# Mutating a minibinder against a bacterial DUF1893 protein

The target is a bacterial DUF1893 domain-containing protein.

Target sequence: MRHTLELYHGEDLLFCSDGKWLYPLFELEKYLEKPGLEKGDLLVKDKIIGRAAALILVHLGIRNVRAGVLSKPGKDVLLNHGVTYSFEKLVERILCRTEKMLQNEINPEAGYKTINDLIHQNENK

Starting minibinder: NAELDELEKYGKENPEKGEEIFKALRKLLERRIENGEDLSDFEIKLHEVASIMSVAAEKYYKARGREKEFEKELEALQKLVPR

Backbone model:
């Protein structure tokens, strides 16, 4: 996996990002809004998936995920929402502060909103 | 990265030394940043090691009623990493 985040349809790479933190997921959101995009069987490969990333991916409607590193809280989200997932390494937590911030959040829409609001505060500063 | 691999191995073999291990991770990261290194080149391995170290450290601090210190150290460490 060459990029931080990659989007595939079958073997076709449709989108990629080397952005930091959770920013690639919001770049992906913008990409997924493009008209005419075939959305069936999309696969997201992400180097590191914690609880926040998992909640956002579910919110975006992603049904297939491959992680480099997957945290147990992230796995719980993917499993509880019926996402097909795999990983190279499973860890107890990732070091991102959003792991604790969203530790009790089960609703993908609420999780997405929390992070989206946080990102807009950082970008406007 | 040999230093991260050694720290990971040490942490797995010595979970009771959580405070020592956690602070060692922070010092390693601070030194690399001071030397101009981009931590994103080691992002996956960093998160693997950090997961082990933070769990061990949390157990160490909780057992001693020092949870507030753990949270402060964790925040400092989180500000050093790309994710």
């Amino acid at each position: 996996m060459r990029h931080t985040l990659e989007l595939y349809h079958g073997e076709d790479l449709l989108f990629c990002s080397d952005g930091k933190w959770l920013y690639p997921l919001f770049e992906l959101e913008k990409y997924l809004e493009k008209p005419g995009l075939e959305k069936g069987d999309l696969l997201v490969k992400d180097k590191i998936i914690g609880r926040a990333a998992a909640l956002i991916l579910v919110h975006l409607g992603i049904r297939n995920v491959r992680a480099g590193v997957l945290s147990k809280p992230g796995k719980d989200v993917l499993l509880n929402h019926g996402v097909t997932y795999s990983f190279e390494k499973l860890v107890e937590r990732i070091l991102c502060r959003t792991e604790k911030m969203l530790q009790n959040e089960i609703n993908p829409e609420a999780g997405y909103k929390t992070i989206n609001d946080l990102i807009h505060q950082n970008e406007n500063k | 990265n040999a230093e991260l691999d050694e720290l990971e191995k040490y942490g797995k073999e010595n979970p009771e030394k959580g405070e020592e291990i956690f602070k060692a991770l922070r010092k390693l990261l601070e030194r690399r940043i001071e030397n101009g290194e981009d931590l994103s080149d080691f992002e996956i391995k960093l998160h693997e090691v950090a997961s082990i170290m933070s769990v061990a450290a949390e157990k160490y601090y909780k057992a001693r009623g020092r949870e507030k210190e753990f949270e402060k150290e964790l925040e400092a460490l989180q500000k050093l990493v790309p994710r």

All structures and binding effects here are computed estimates that experiments would need to confirm.

## 1. What does valine do at position 50?

Ala50→Val, in the binder's third helix, gives a poorer predicted binder and is dropped. Both side chains touch the target's Leu95, and the binder's Leu74 now joins them. The contacts don't explain the decline, though branched valine may fit this helical site less comfortably than alanine.

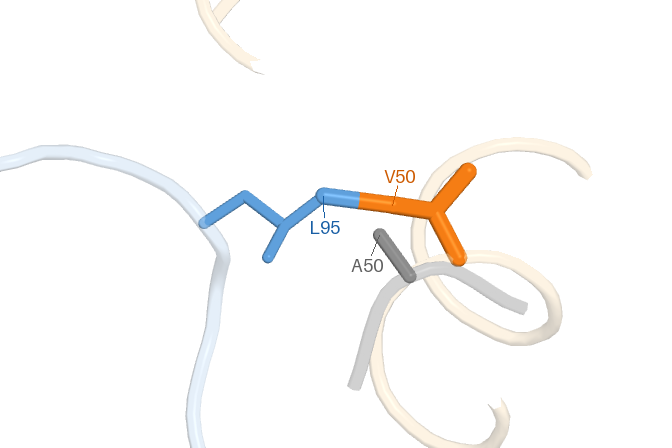
Ala50→Val beside target Leu95, with the old side chain gray, the new one orange and target residues blue. The close-ups each come from a single predicted structure, whose polar contacts are dashed; the text follows the consensus of the predictions, so the two can differ.

## 2. Can glutamine replace His47?

His47→Gln is predicted to strengthen binding greatly, and this design becomes the parent sequence. Like histidine, glutamine reaches from helix 3 to touch the target's Ile48 and hydrogen bond to its Leu95 backbone, but its side-chain packing shifts from Leu95 to Ile94. A slimmer, more flexible polar group may fit better among these hydrophobic loop residues.

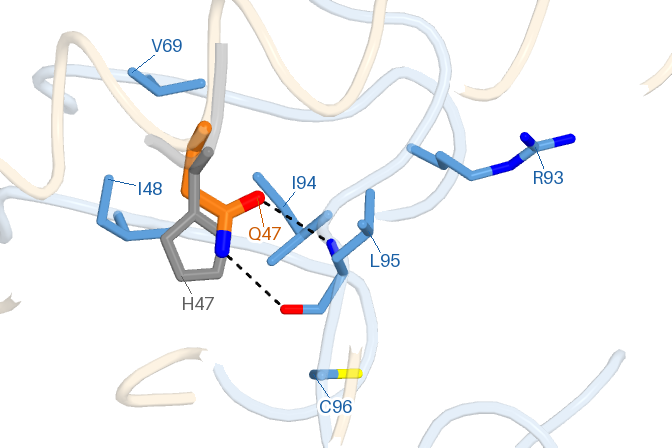
His47→Gln with target Ile48, Ile94 and Leu95.

## 3. How does tyrosine fare at position 44?

With Ile44→Tyr, the design ranks far lower, so isoleucine stays. Ile44, in helix 3, rests against the target's Lys47 and Val69. Tyrosine trades Lys47 for Gly68 and a hydrogen bond to target Glu88. Farther away, the binder's Pro82 loses its backbone hydrogen bond to target Trp21, suggesting that the ring shifts how the whole binder sits.

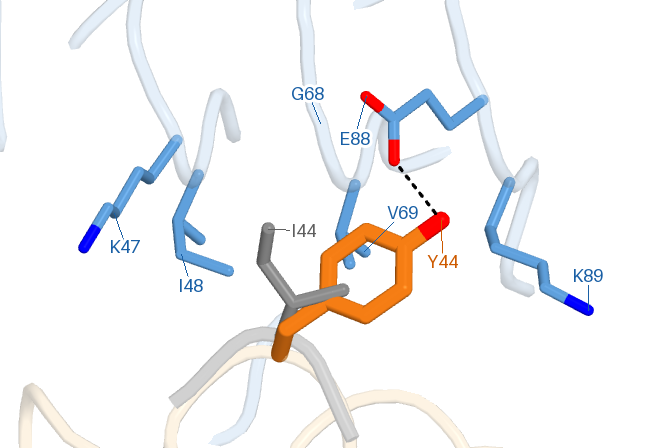
Ile44→Tyr with target Lys47, Gly68, Val69 and Glu88.

## 4. What about phenylalanine at position 78?

Gln78→Phe, in helix 4, is expected to make a stronger binder and joins the parent sequence. Glutamine touches the target's Leu95 and Cys96, while phenylalanine also reaches Arg97 and Lys100, whose long carbon chains can lie against an aromatic ring. The binder's Glu75 gains a salt bridge to Arg97 too, and both changes may contribute.

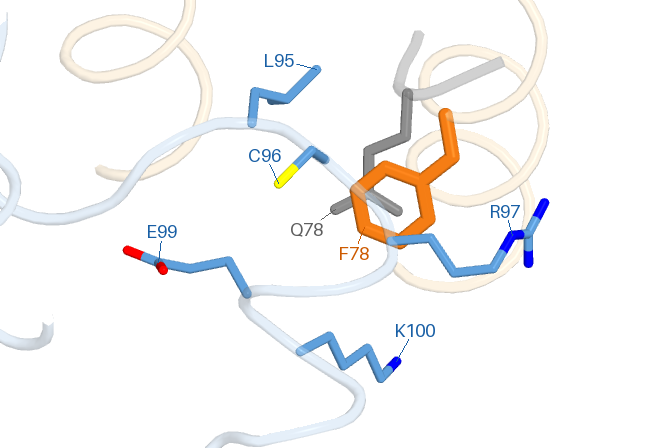
Gln78→Phe with target Leu95, Cys96, Arg97 and Lys100.

## 5. Does tryptophan suit position 58?

Glu58→Trp is predicted to weaken binding and is discarded. The helix 3 glutamate forms a salt bridge with the target's Arg93, whereas tryptophan finds no lasting partner. The binder's Ser54 also loses its hydrogen bonds to Arg93, so the likely cost is leaving that charge poorly paired.

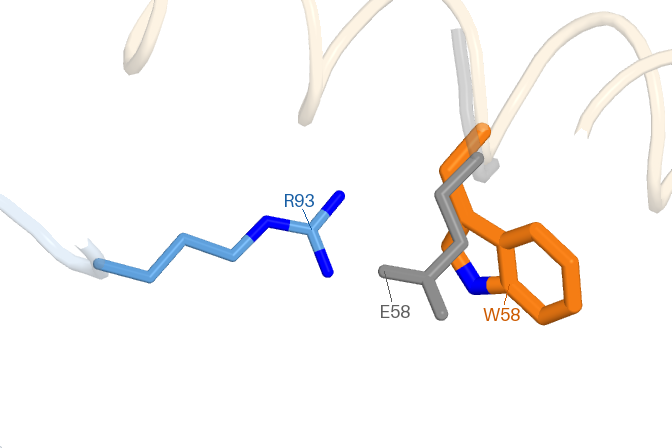
Glu58→Trp near target Arg93.

## 6. How does Tyr44 behave alongside Phe78?

On the updated parent sequence, Ile44→Tyr is a much poorer predicted binder and is left out. Tyrosine again exchanges the target's Lys47 for Gly68 and Glu88. The binder's tail loosens, with Pro82 losing its bond to target Trp21 and Arg83 its salt bridge to target Asp46.

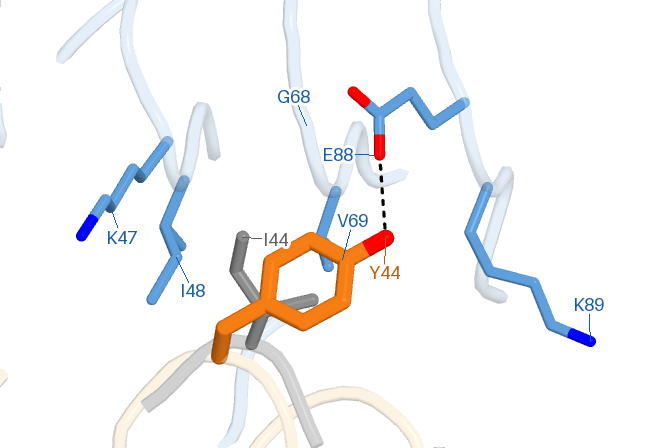
Ile44→Tyr with target Lys47, Gly68, Val69 and Glu88.

## 7. Does side-chain length matter at position 43?

Glu43→Asp ranks far lower, and the parent sequence keeps glutamate. Glu43 extends from helix 3 to lie against the target's Ile48. Aspartate, with the same charge but one carbon fewer, loses that contact, so reach probably matters. In the tail, Val81 also lets go of target Leu95, and Pro82 and Arg83 lose backbone bonds to target Trp21.

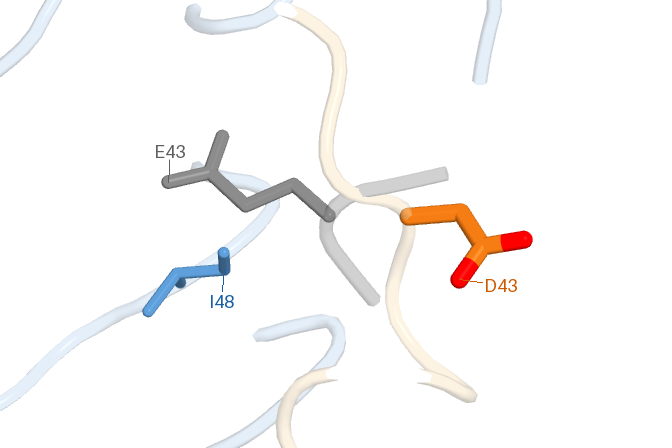
Glu43→Asp beside target Ile48.

## 8. What does the same swap do at position 48?

The binder's Glu48→Asp leaves predicted binding about the same and is not retained. Both acids touch the target's Lys89 from helix 3, and aspartate adds a salt bridge to it. That pairing brings no clear benefit, perhaps because water competes for the charges.

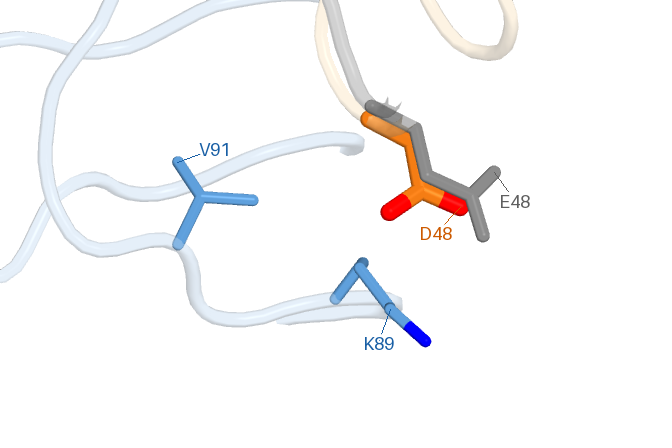
Glu48→Asp with target Lys89 and Val91.

## 9. And at position 71?

Glu71→Asp ranks level with the parent sequence, which stays unchanged. Either acid forms a salt bridge from helix 4 to the target's Lys100, whose flexibility probably absorbs the difference in length.

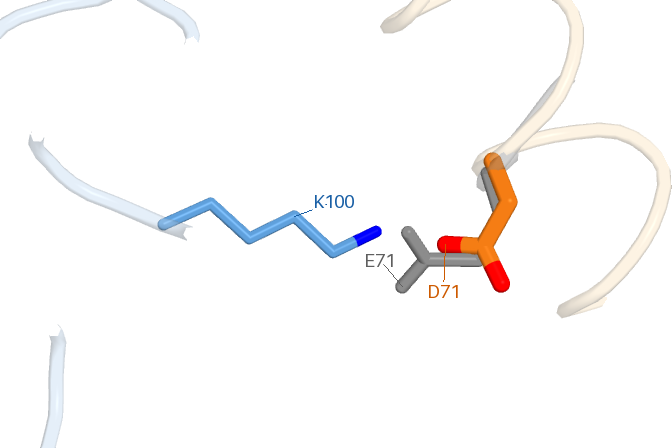
Glu71→Asp with target Lys100.

## 10. What happens with three added glutamates?

Together, Lys45→Glu, Ser54→Glu and Lys68→Glu give a better predicted binder, and all three enter the parent sequence. Only position 54, in helix 3, engages the target, replacing serine's hydrogen bonds to Arg93 with a salt bridge. Positions 45 and 68 make no persistent contact before or after, but their charge reversals could suit a target surface rich in lysine and arginine. No mutation can be credited alone.

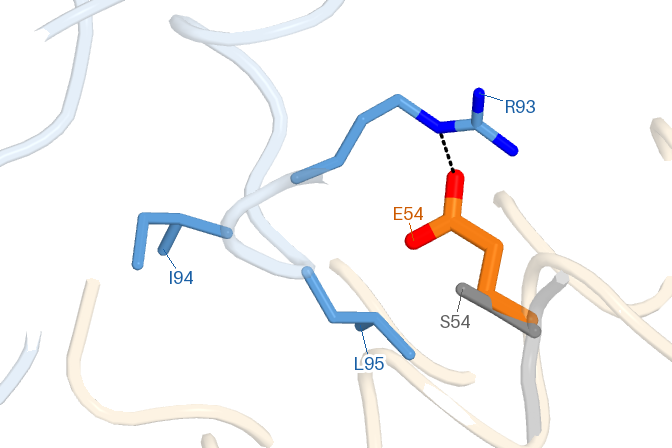
Ser54→Glu with target Arg93, Ile94 and Leu95.

## 11. How does the more acidic binder respond to Tyr44?

Ile44→Tyr is once more expected to be a much weaker binder and is rejected. The ring now spreads across the target's Gly68, Val69, Glu88 and Lys89, but leaves Lys47. The tail's Pro82 bond to target Trp21 and Arg83 salt bridge to target Asp46 again disappear. Broader local contact seems to come at the expense of the overall fit.

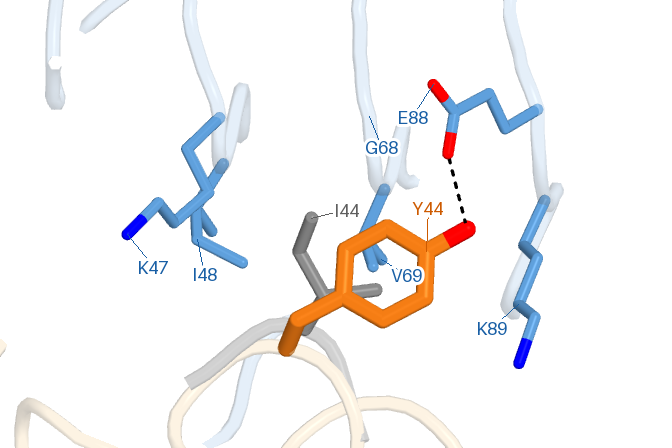
Ile44→Tyr with target Lys47, Gly68, Val69, Glu88 and Lys89.

## 12. What if the last residue reverses its charge?

Arg83→Glu is predicted to weaken binding sharply, so arginine remains. Arg83 hydrogen bonds with the target's Trp21, nestles against Trp21, Ile48 and Cys96, and forms a salt bridge with Asp46. Glutamate keeps only a contact with Trp21, and neighboring Pro82 loses its backbone bond. An acid probably faces repulsion from Asp46, however well acids serve elsewhere.

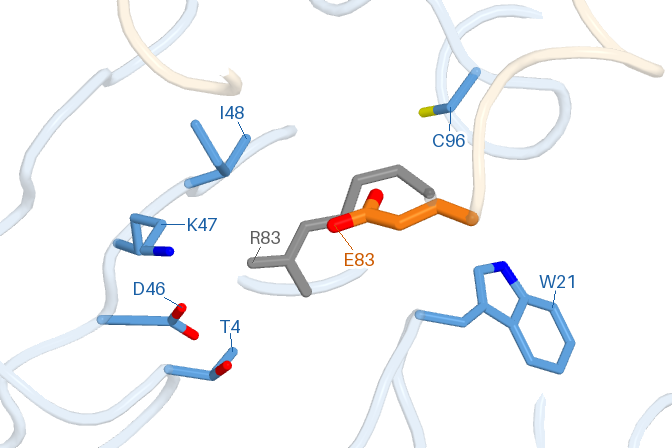
Arg83→Glu with target Trp21, Asp46, Ile48 and Cys96.

## 13. What does alanine do at position 34?

Glu34→Ala makes little difference to predicted binding and is not adopted. Neither side chain engages the target from this spot in helix 2, which likely explains the indifference.

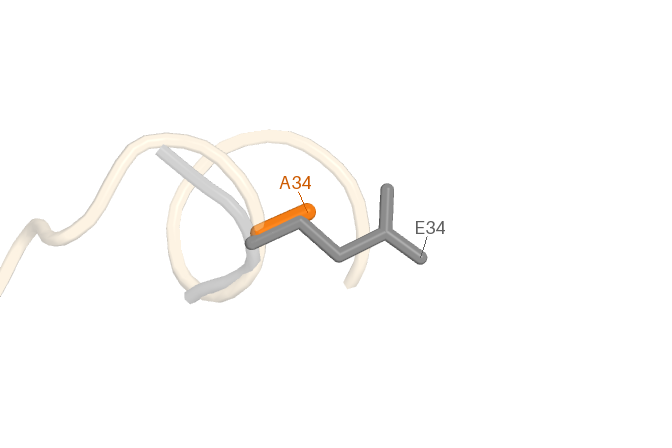
Glu34→Ala, with no target residue close enough to show.

## 14. How do mutations at 38, 55 and 58 combine?

The design carrying Asp38→Glu, Val55→Arg and Glu58→Phe ranks lower, and none is kept. Loop position 38 preserves its salt bridge to the target's Lys20, and Arg55 turns valine's contact with target Glu92 into a salt bridge. Phe58, however, gives up the pairing with target Arg93. The resemblance to Glu58→Trp makes that loss a plausible cause, although this design cannot isolate it.

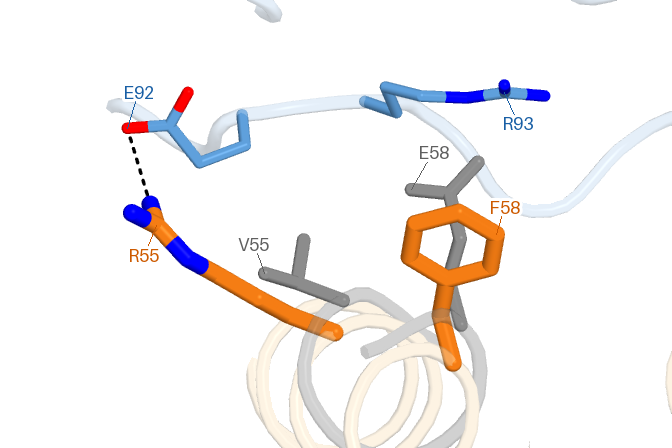
Val55→Arg and Glu58→Phe with target Glu92 and Arg93.

## 15. What does removing the charge at position 48 do?

Predicted binding holds roughly steady with Glu48→Val, and the parent sequence stands. In that parent, Glu48 both touches the target's Lys89 and forms a salt bridge with it. Valine keeps only the packing. Together with the aspartate result, this suggests the charge pair contributes little.

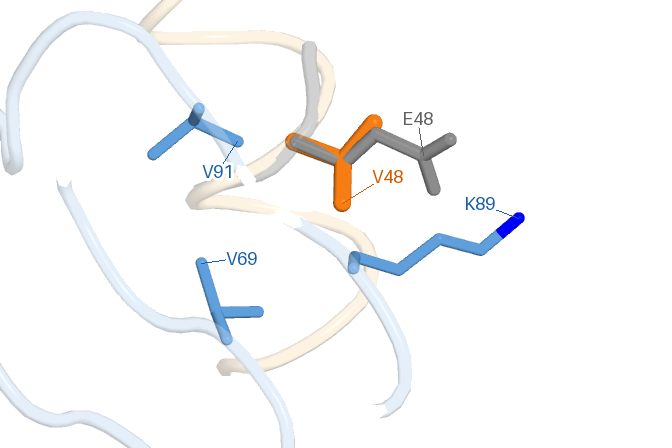
Glu48→Val with target Val69, Lys89 and Val91.

## 16. Can histidine stand in for Arg64?

Arg64→His ranks about the same and is not carried forward. This part of helix 3 has no regular contact with the target in either form, so there is probably little to disturb.

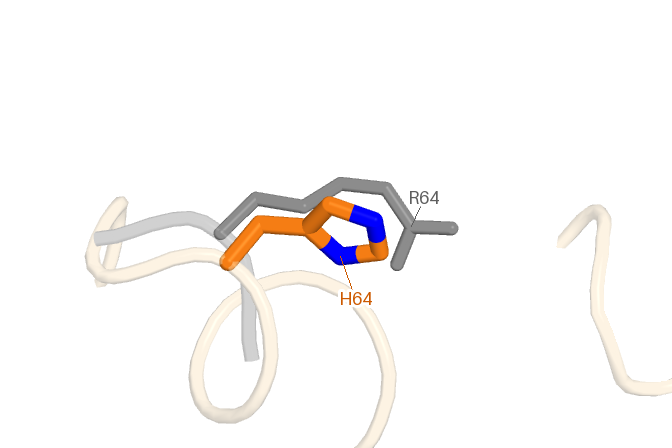
Arg64→His, with no target residue near enough to draw.

## 17. What does tryptophan do at position 82?

Pro82→Trp yields a far poorer predicted binder and is set aside. Tryptophan touches the target's Trp21 but loses proline's backbone hydrogen bond to it. The binder's Asp38, Ile44 and Gln47 also lose contacts with target Lys20, Lys47 and Ile94, respectively. Proline's rigidity may hold the tail in a shape that suits the rest of the interface.

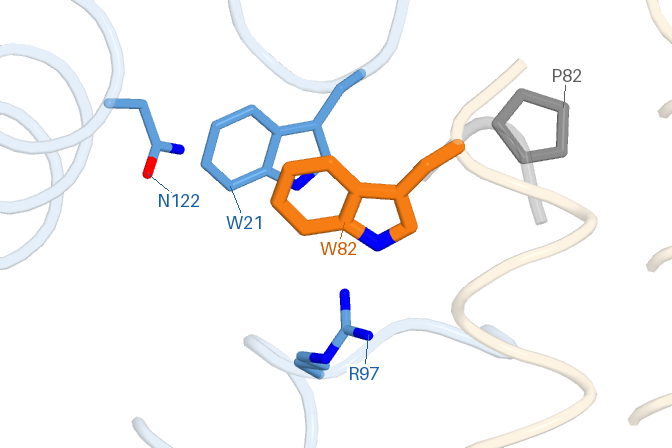
Pro82→Trp with target Trp21, Arg97 and Asn122.

## What this target wants from a binder

The best design overall is design 10, which carries Lys45→Glu, His47→Gln, Ser54→Glu, Lys68→Glu and Gln78→Phe. It ranks far higher than the starting minibinder, and its interface is predicted with confidence.

Final minibinder: NAELDELEKYGKENPEKGEEIFKALRKLLERRIENGEDLSDFEIELQEVASIMEVAAEKYYKARGREEEFEKELEALFKLVPR

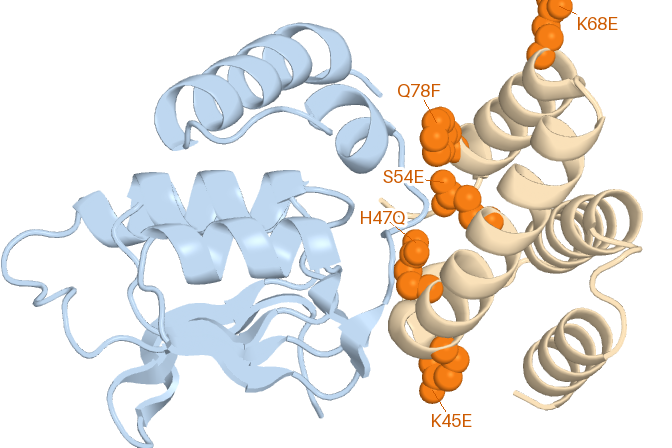
The final complex, with the target pale blue, the binder pale orange and side chains that differ from the start as orange spheres.

The predictions favor a close fit around the target's Leu95, which the binder surrounds with Gln47, Ala50, Leu77, Phe78 and Val81. They prefer a flexible hydrogen-bonding side chain at 47, a small one at 50 and an aromatic ring at 78. Nearby, they favor a long Glu43 against target Ile48 and a compact, hydrophobic Ile44 against target Val69.

The modelled interface also pairs binder acids with the target's basic residues, notably Glu54 and Glu58 with Arg93, although Glu54 appears only in combination. The tail does best with Pro82 bonded to target Trp21 and a positive Arg83 facing target Asp46. Binder positions 34, 48, 64 and 71 tolerate the substitutions tried.

The predictions argue against aromatic rings at 44, 58 and 82, valine at 50, a shorter acid at 43 and a negative charge at 83. Several of these mutations make new local contacts, yet still rank lower as established ones are lost.